User: The target is bacterial holo-[acyl-carrier-protein] synthase: MTNIGIDLVKISRIQHAVERWGDRFLKRVFSSQEIDYCYQKKGRAIYASLAARFAAKEAFIKAVSEHVQEPVSWKDCEIGILEGGKPTLLVSECFRKQLFDANLQVSLSHDGDYAIALVFLNIQSHK

The starting nanobody, numbered sequentially like the target, is: QVQLQESGGGLVQAGGSLRLSCAASERTPFIYAMGWFRQAPGREREFLAQILLISGKTYYAESVKDRTTISRDNAKNTVYLEMNNLNADDTGIYFCAAATGGNGRRPEEYDYWGQGTQVTVSS

Structure prediction before any mutation:
């Protein structure tokens, strides 16, 4: 079984949220590892990187929600970085059991004031 | 605009300790990291310590890491520097700095600077 989630996010919306709510917004949505990674950058690149991860979390929620028993939150998905800069999905312990056999892939991009993420979910069919 | 104010400088006996504080005046723009630097007469500013305000991770210059602690008060938007076993080479102006991004320990990575506070170590 295959499912896809996609989400498009305005980078300026994320910037405004950080300016308005600061660490309260950041800690609500992102892990400390995600925050530290994004804040290694400068200026608008920080917000583009945050927006792409927000889009990824939204895309993850869309892709997995029909396959889990509880509401999925932003912190149930963490975007990690592999060598070479490739993004990867890390699933919270709460959902790891329910998604144990799933193949999850993520792709991120941004241009202008927009960030986009796609999450691919493949769950192997029963015999 | 963020304004940084250092306090706690002054005259200290050799072998003694210092405790500096730095208060940030504003929440906007968001400050990701704060650090401490010092400058002896005729020398460049020297990195001492940095704290990341979300994670609480701390980083220290190798030359001072065994006797230095950077910390924060979550409620007061204030960062502290404690340094023990002072000697004459610790004399200089101590600066608080804040960064909206970046992960370097060089002065150019910091967007806001305090006025500095003089620390003088007597023998």
């Amino acid at each position: 079984m295959t499912n896809i989630g996609i989400d498009l996010v305005k980078i300026s919306r994320i910037q405004h949220a950080v300016e308005r709510w600061g660490d309260r917004f950041l800690k609500r949505v992102f892990s400390s590892q995600e925050i530290d990674y994004c804040y290694q950058k400068k200026g608008r690149a920080i917000y583009a990187s945050l927006a792409a991860r927000f889009a990824a979390k939204e895309a993850f929620i869309k892709a997995v929600s029909e396959h889990v028993q509880e509401p999925v939150s932003w912190k149930d998905c963490e975007i990690g970085i592999l060598e070479g800069g490739k993004p990867t999905l890390l699933v919270s312990e709460c959902f790891r059991k329910q998604l144990f056999d799933a193949n999850l892939q993520v792709s991120l991009s941004h241009d202008g004031d927009y960030a986009i993420a796609l999450v691919f979910l493949n769950i192997q069919s029963h015999k | 605009q963020v304004q940084l104010q250092e306090s706690g400088g002054g005259l200290v006996q050799a072998g003694g300790s210092l405790r500096l504080s730095c208060a940030a005046s504003e929440r906007t723009p968001f400050i990701y990291a704060m650090g401490w630097f010092r400058q002896a007469p005729g020398r460049e500013r020297e990195f001492l310590a940095q704290i990341l305000l979300i994670s609480g991770k701390t980083y220290y210059a190798e030359s001072v890491k065994d006797r230095t602690t950077i910390s924060r008060d979550n409620a007061k938007n204030t960062v502290y520097l404690e340094m023990n076993n002072l000697n004459a080479d610790d004399t200089g102006i101590y600066f608080c700095a804040a960064a909206t991004g970046g992960n370097g320990r060089r002065p150019e990575e910091y967007d806001y600077w305090g006025q500095g506070t003089q620390v003088t170590v007597s023998s």

Expert: All structures and binding effects here are model predictions, so experiments might show something different.

User: Asparagine in place of the binder's Thr28 and glutamine in place of Gly102: good idea or bad idea for binding?

Expert: Bad idea; predicted binding drops sharply. In the starting design, Gly102 in CDR3 makes backbone-to-backbone hydrogen bonds with target Tyr39 and Lys41, while Thr28 in CDR1 grazes target Glu19. The variant has no reliable pose. A side chain at 102 may obstruct that close backbone approach, though either swap could be responsible.

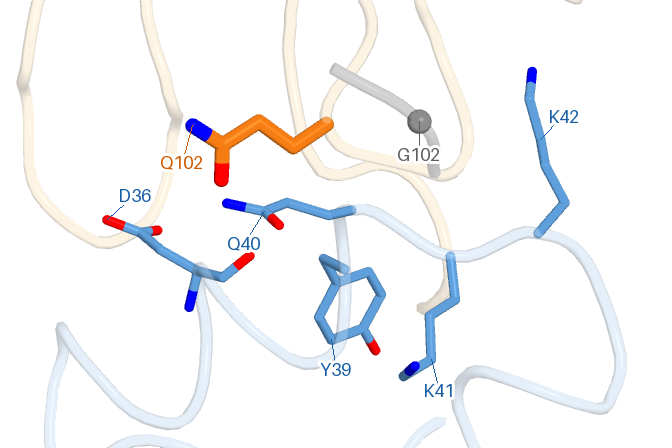
Glutamine in place of Gly102 is overlaid on the earlier pose, with the old residue gray, the new orange, and target residues including Tyr39 and Lys41 blue. Only one of the repeated predictions is pictured each time, with dashes for its possible hydrogen bonds; the discussion ignores those that don't recur across predictions.

User: I'm tempted to skip tyrosine in place of Phe30 with alanine in place of Leu52. Would I miss a better binder?

Expert: Yes, keep it; it is predicted to bind better and becomes the parent sequence. In CDR1, Tyr30 retains phenylalanine's packing against target Val18, Gly22, Leu26 and Tyr39 and adds a hydrogen bond to target Asp23. A ring with a hydroxyl plausibly suits this greasy patch with an acidic edge. In CDR2, residue 52 brushes target Asp36 either way, and Ile54 gains contact with target Leu26. Neither swap can take sole credit.

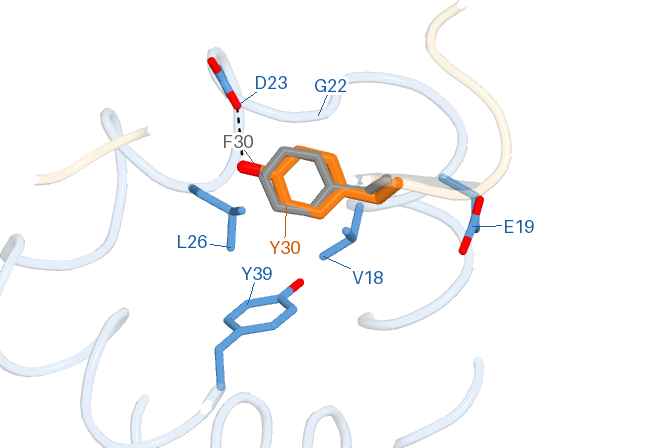
Tyrosine in place of Phe30 appears with target Val18, Asp23, Leu26 and Tyr39.

User: Indicate whether glycine in place of Pro29 with methionine in place of Glu109 raises, lowers or preserves binding.

Expert: It lowers predicted binding greatly. The parent's Pro29 in CDR1 has no lasting target contact, and Glu109 in CDR3 only skims target Lys42, so the contacts hardly explain why no dependable pose emerges. A floppier loop or the lost negative charge might contribute.

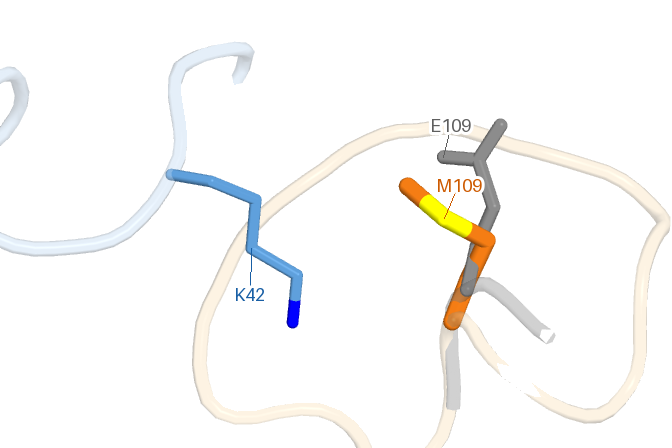
Methionine in place of Glu109 appears with target Lys42.

User: Does the design with tryptophan in place of Tyr30 and arginine in place of Gly102 lose affinity?

Expert: Yes, much of its predicted affinity is lost. It cannot be placed with confidence. Both swaps add bulk where the parent sits close, so they may crowd the patch around target Leu26 or the backbone pairing with target Tyr39 and Lys41.

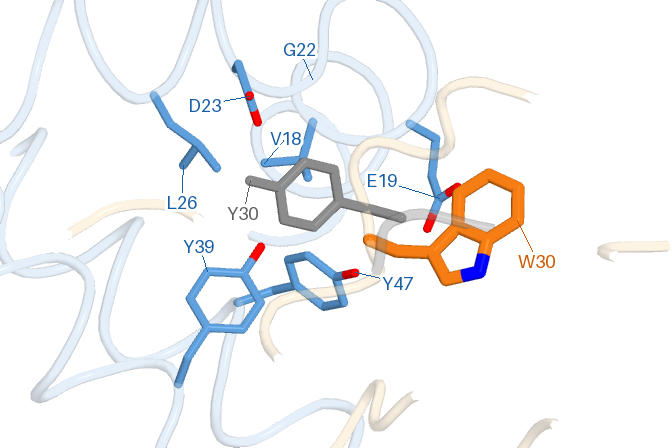
Tryptophan in place of Tyr30 is overlaid on the earlier pose beside target Asp23, Leu26 and Tyr39.

User: Asparagine in place of Thr28 and threonine in place of Gly101: good idea or bad?

Expert: Bad idea; computed binding falls steeply. The parent's Gly101 in CDR3 lightly touches target Tyr39, Lys41 and Ile46, and Thr28 grazes target Glu19. The variant's pose is uncertain. Branched threonine may not fit a loop shape that glycine allows, but Asn28 is also a suspect.

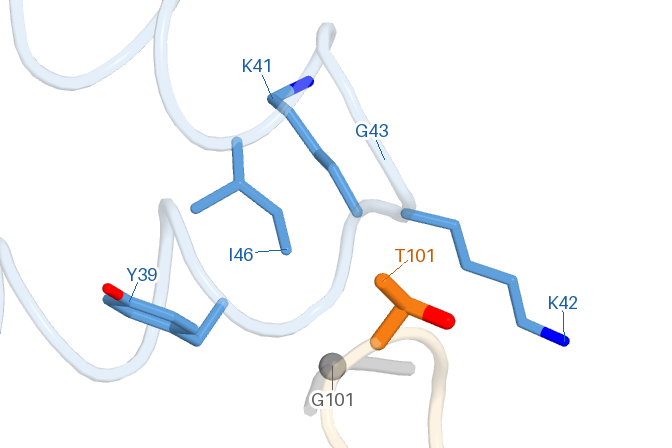
Threonine in place of Gly101 is overlaid on the earlier pose near target Tyr39, Lys41 and Ile46.

User: Would dropping methionine in place of Ile54 with asparagine in place of Ser55 mean missing a better binder?

Expert: No, drop it; expected binding declines severely. In the parent's CDR2, Ile54 rests against target Asp23, Leu26, Lys27 and Ile35, and Ser55 hydrogen-bonds to target Asp36. No trustworthy pose remains, perhaps because flexible methionine packs less snugly or asparagine cannot reproduce serine's short bond to the acid.

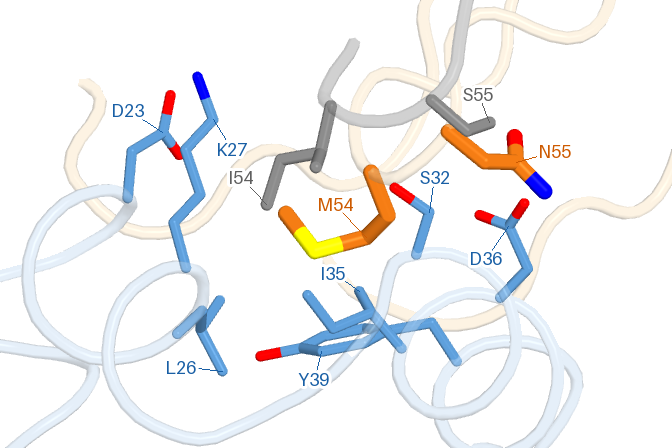
Methionine in place of Ile54 and asparagine in place of Ser55 are overlaid on the earlier pose near target Leu26, Lys27, Ile35 and Asp36.

User: Does glycine in place of Thr28 with asparagine in place of Ala52 raise, lower or preserve binding?

Expert: It lowers modelled binding by a wide margin. Gly28 loses the faint contact with target Glu19, while Asn52, like alanine, just brushes target Asp36. The binder shifts, losing Ile54's packing against target Leu26 and Ser55's hydrogen bond to target Asp36, so the damage seems indirect.

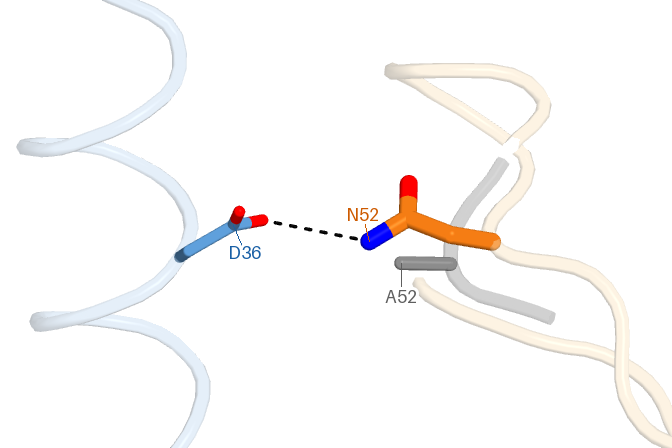
Asparagine in place of Ala52 appears with target Asp36.

User: Does serine in place of Thr28 with arginine in place of Asn103 cost affinity?

Expert: Yes, the predicted loss is large. The parent's Asn103 in CDR3 lies against target Gln40, and the variant finds no convincing pose. Long, charged arginine may fit poorly there. However, Thr28 could matter for loop shape despite its marginal contact with target Glu19.

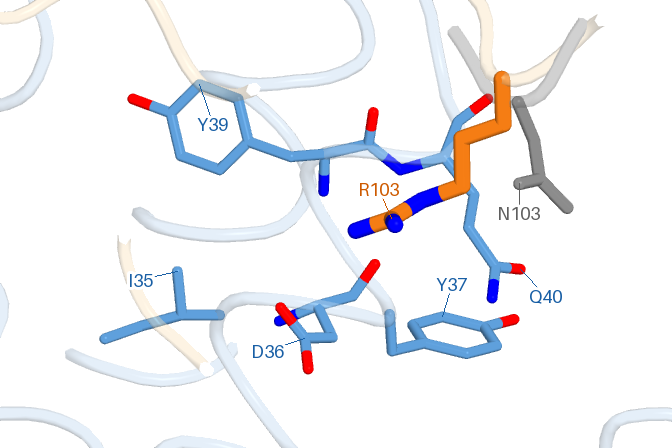
Arginine in place of Asn103 is overlaid on the earlier pose near target Asp36, Tyr39 and Gln40.

User: Isoleucine in place of Arg27 and asparagine in place of Tyr32: good idea or bad?

Expert: Bad idea; predicted binding drops. Tyr32 in CDR1 hydrogen-bonds to target Asp36 and packs against it and target Tyr39. The variant docks differently, with Asn32 against target Trp74, possibly because a short amide cannot replace the ring's reach and surface. Binder residue 27 makes no stable contact in either design.

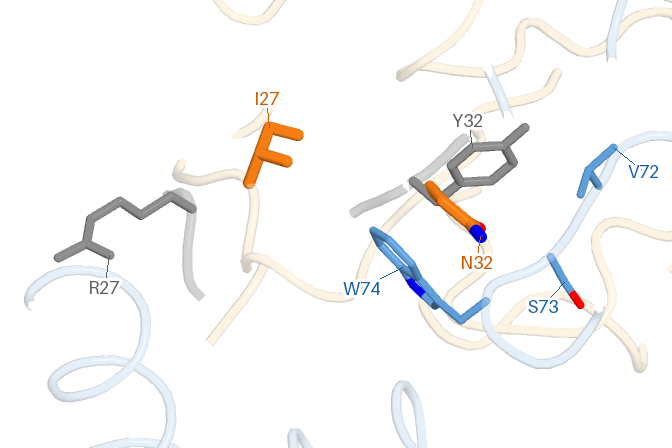
Asparagine in place of Tyr32 and isoleucine in place of Arg27 appear with target Val72, Ser73 and Trp74, with the old binder overlaid on the new pose.

User: I'm tempted to leave out arginine in place of Ala33 with serine in place of Asn103. Would I miss a better binder?

Expert: Yes, keep it; predicted binding improves, making this the parent sequence. Residue 33 in CDR1 has no persistent target contact before or after, and Ser103 touches target Gln40 more lightly than asparagine does. These contacts do not explain the gain.

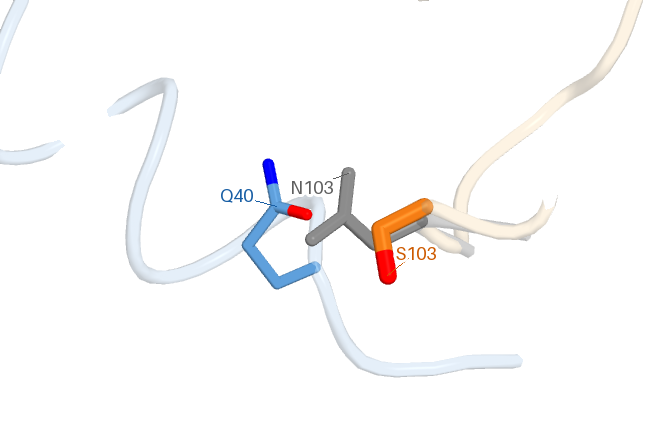
Serine in place of Asn103 appears with target Gln40.

User: Indicate whether glutamate in place of Gly56 with serine in place of Glu108 raises, lowers or preserves binding.

Expert: It raises computed binding, and this design becomes the parent sequence. Neither position 56 in CDR2 nor 108 in CDR3 steadily contacts the target, before or after. The binder's framework Arg72 gains a salt bridge to target Asp23, suggesting an indirect benefit from one or both swaps.

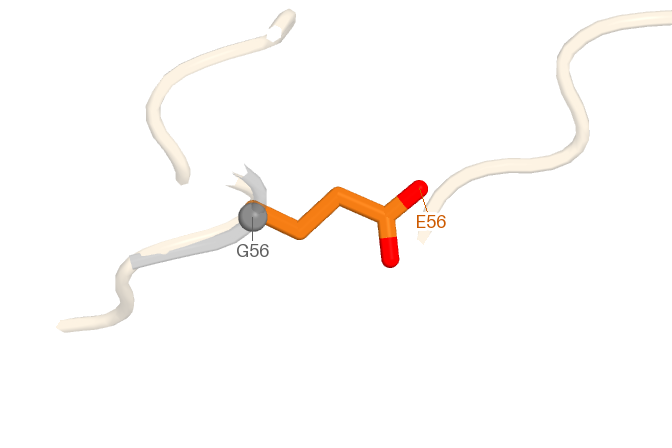
Glutamate in place of Gly56 appears with no target residue near enough to draw.

User: Does the design with alanine in place of Arg27 and lysine in place of Tyr30 lose affinity?

Expert: Yes, predicted affinity falls sharply. In this parent, Arg27 forms a salt bridge with target Asp23, while Tyr30 hydrogen-bonds to that acid and covers the neighbouring hydrophobic patch. Neither replacement holds a contact. The pose shifts, and binder Tyr32 and Ser103 lose the hydrogen bonds they make to target Gln40 in the parent. Lysine's charge apparently cannot make up for the missing ring and arginine.

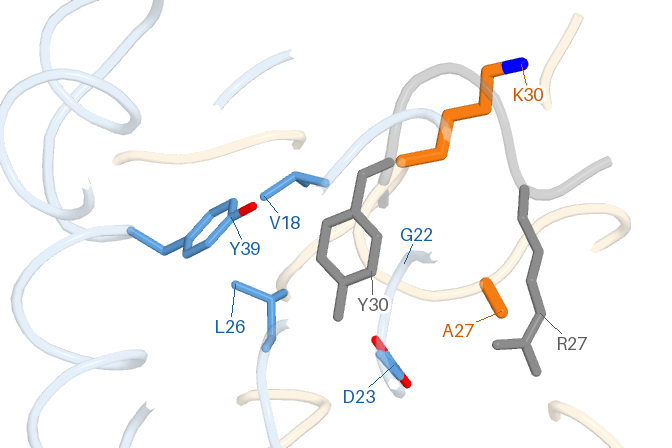
Lysine in place of Tyr30 and alanine in place of Arg27 appear with target Val18, Asp23, Leu26 and Tyr39.

User: Histidine in place of Arg27 and phenylalanine in place of Ile54: good idea or bad?

Expert: Bad idea; modelled binding weakens. Histidine, shorter and mostly neutral, loses the salt bridge to target Asp23. Phe54 keeps contact with target Leu26, Lys27 and Ile35 but trades target Asp23 for Ser32. Binder Lys57 gains a salt bridge to target Asp36, which seems insufficient to compensate.

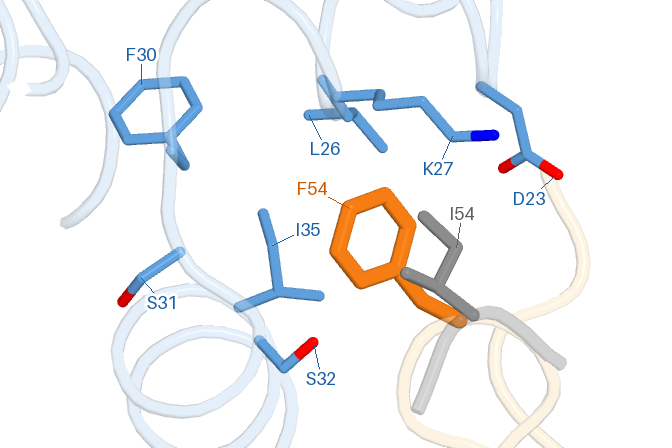
Phenylalanine in place of Ile54 appears with target Leu26, Lys27, Ser32 and Ile35.

User: If I drop leucine in place of Tyr30 with threonine in place of Ala52, do I miss a better binder?

Expert: No, drop it; predicted binding declines. Of tyrosine's partners, Leu30 keeps only target Tyr39, while Thr52 still just grazes target Asp36. Binder Ile54 loses target Leu26 and binder Arg72 loses its bridge to target Asp23, although binder Lys57 gains one to target Asp36. Leucine lacks the hydroxyl and is probably too short to span the patch.

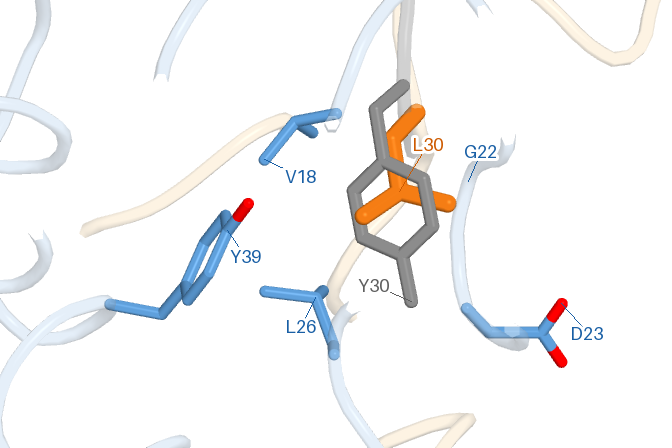
Leucine in place of Tyr30 appears with target Val18, Asp23, Leu26 and Tyr39.

User: Does leucine in place of Tyr30 with methionine in place of Gly102 raise, lower or preserve binding?

Expert: It lowers expected binding drastically. No reliable pose emerges, whereas Leu30 paired with Thr52 still docks. That suggests, without proving, that methionine disrupts the backbone bonds to target Tyr39 and Lys41, compounding the loss of tyrosine's packing.

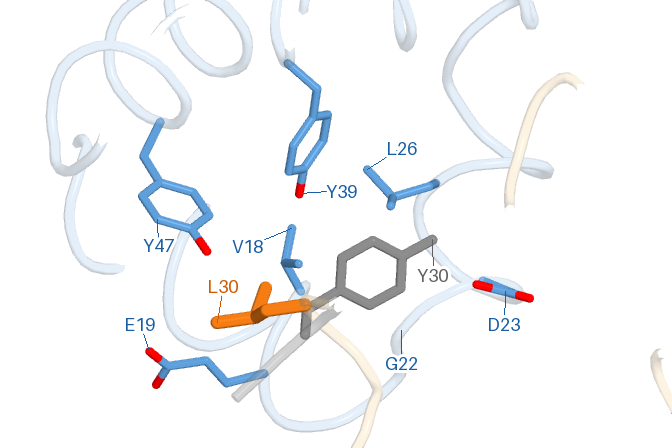
Leucine in place of Tyr30 is overlaid on the earlier pose near target Asp23, Leu26 and Tyr39.

User: Does the design with leucine in place of Tyr30 and phenylalanine in place of Tyr32 lose affinity?

Expert: Yes, it is predicted to lose a great deal. Leu30 scarcely reaches target Leu26 and Tyr39. Phe32 keeps the packing against target Asp36 and Tyr39 but loses the hydrogen bonds to target Asp36 and Gln40, and binder Ser103 loses its bond to Gln40 too. Tyr32's hydroxyl probably matters, though its effect is not isolated.

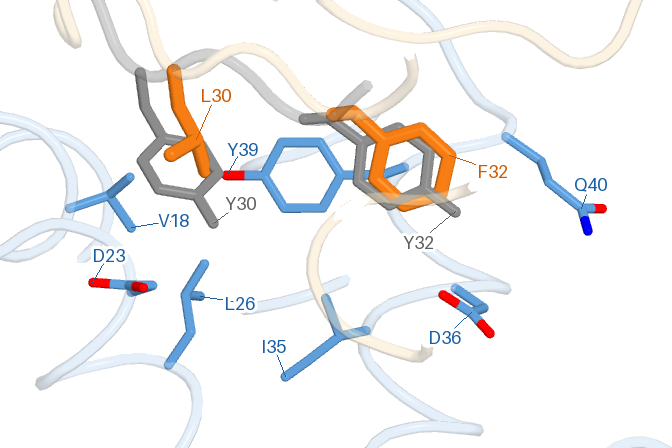
Leucine in place of Tyr30 and phenylalanine in place of Tyr32 appear with target Leu26, Asp36, Tyr39 and Gln40.

User: Which design comes out best, and what does this target want from a binder?

Expert: The best carries forward Tyr30, Arg33, Ala52, Glu56, Ser103 and Ser108. It has a confidently modelled interface and is predicted to bind far better than the start.

Its sequence is: QVQLQESGGGLVQAGGSLRLSCAASERTPYIYRMGWFRQAPGREREFLAQIALISEKTYYAESVKDRTTISRDNAKNTVYLEMNNLNADDTGIYFCAAATGGSGRRPSEYDYWGQGTQVTVSS

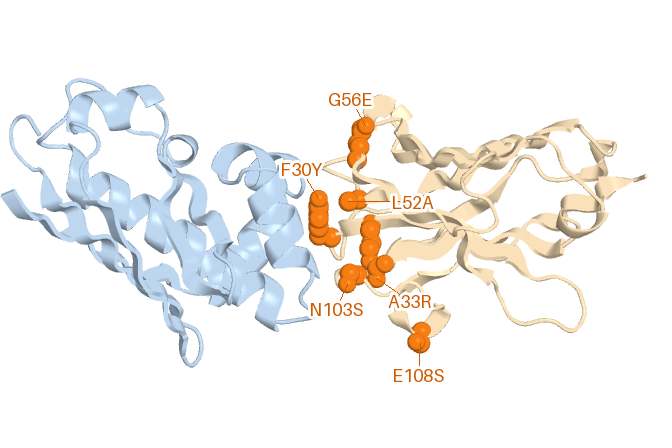
The whole final complex shows the target in pale blue and the binder in pale orange, with side chains that differ from the start as orange spheres.

The predictions favor tyrosines at binder positions 30 and 32, combining ring packing with hydrogen bonds. Tyr30 covers target Val18, Gly22, Leu26 and Tyr39 and bonds to target Asp23, while Tyr32 lies against target Tyr39 and bonds to target Asp36 and Gln40. They also favor branched, hydrophobic Ile54 against target Leu26 and Ile35, and glycine at 102 for backbone pairing with target Tyr39 and Lys41.

Around that core, the binder's small hydroxyl residues Ser55 and Ser103 bond to target Asp36 and Gln40, respectively. Complementary charges complete the modelled interface, with binder Arg27 and Arg72 meeting target Asp23 and binder Glu109 meeting target Lys42.

The predictions disfavor designs that replace either tyrosine, add bulk at binder positions 101 to 103, or alter Ile54, Ser55, Arg27, Thr28 or Pro29. Because every design pairs its swaps, these preferences for single positions remain inferences.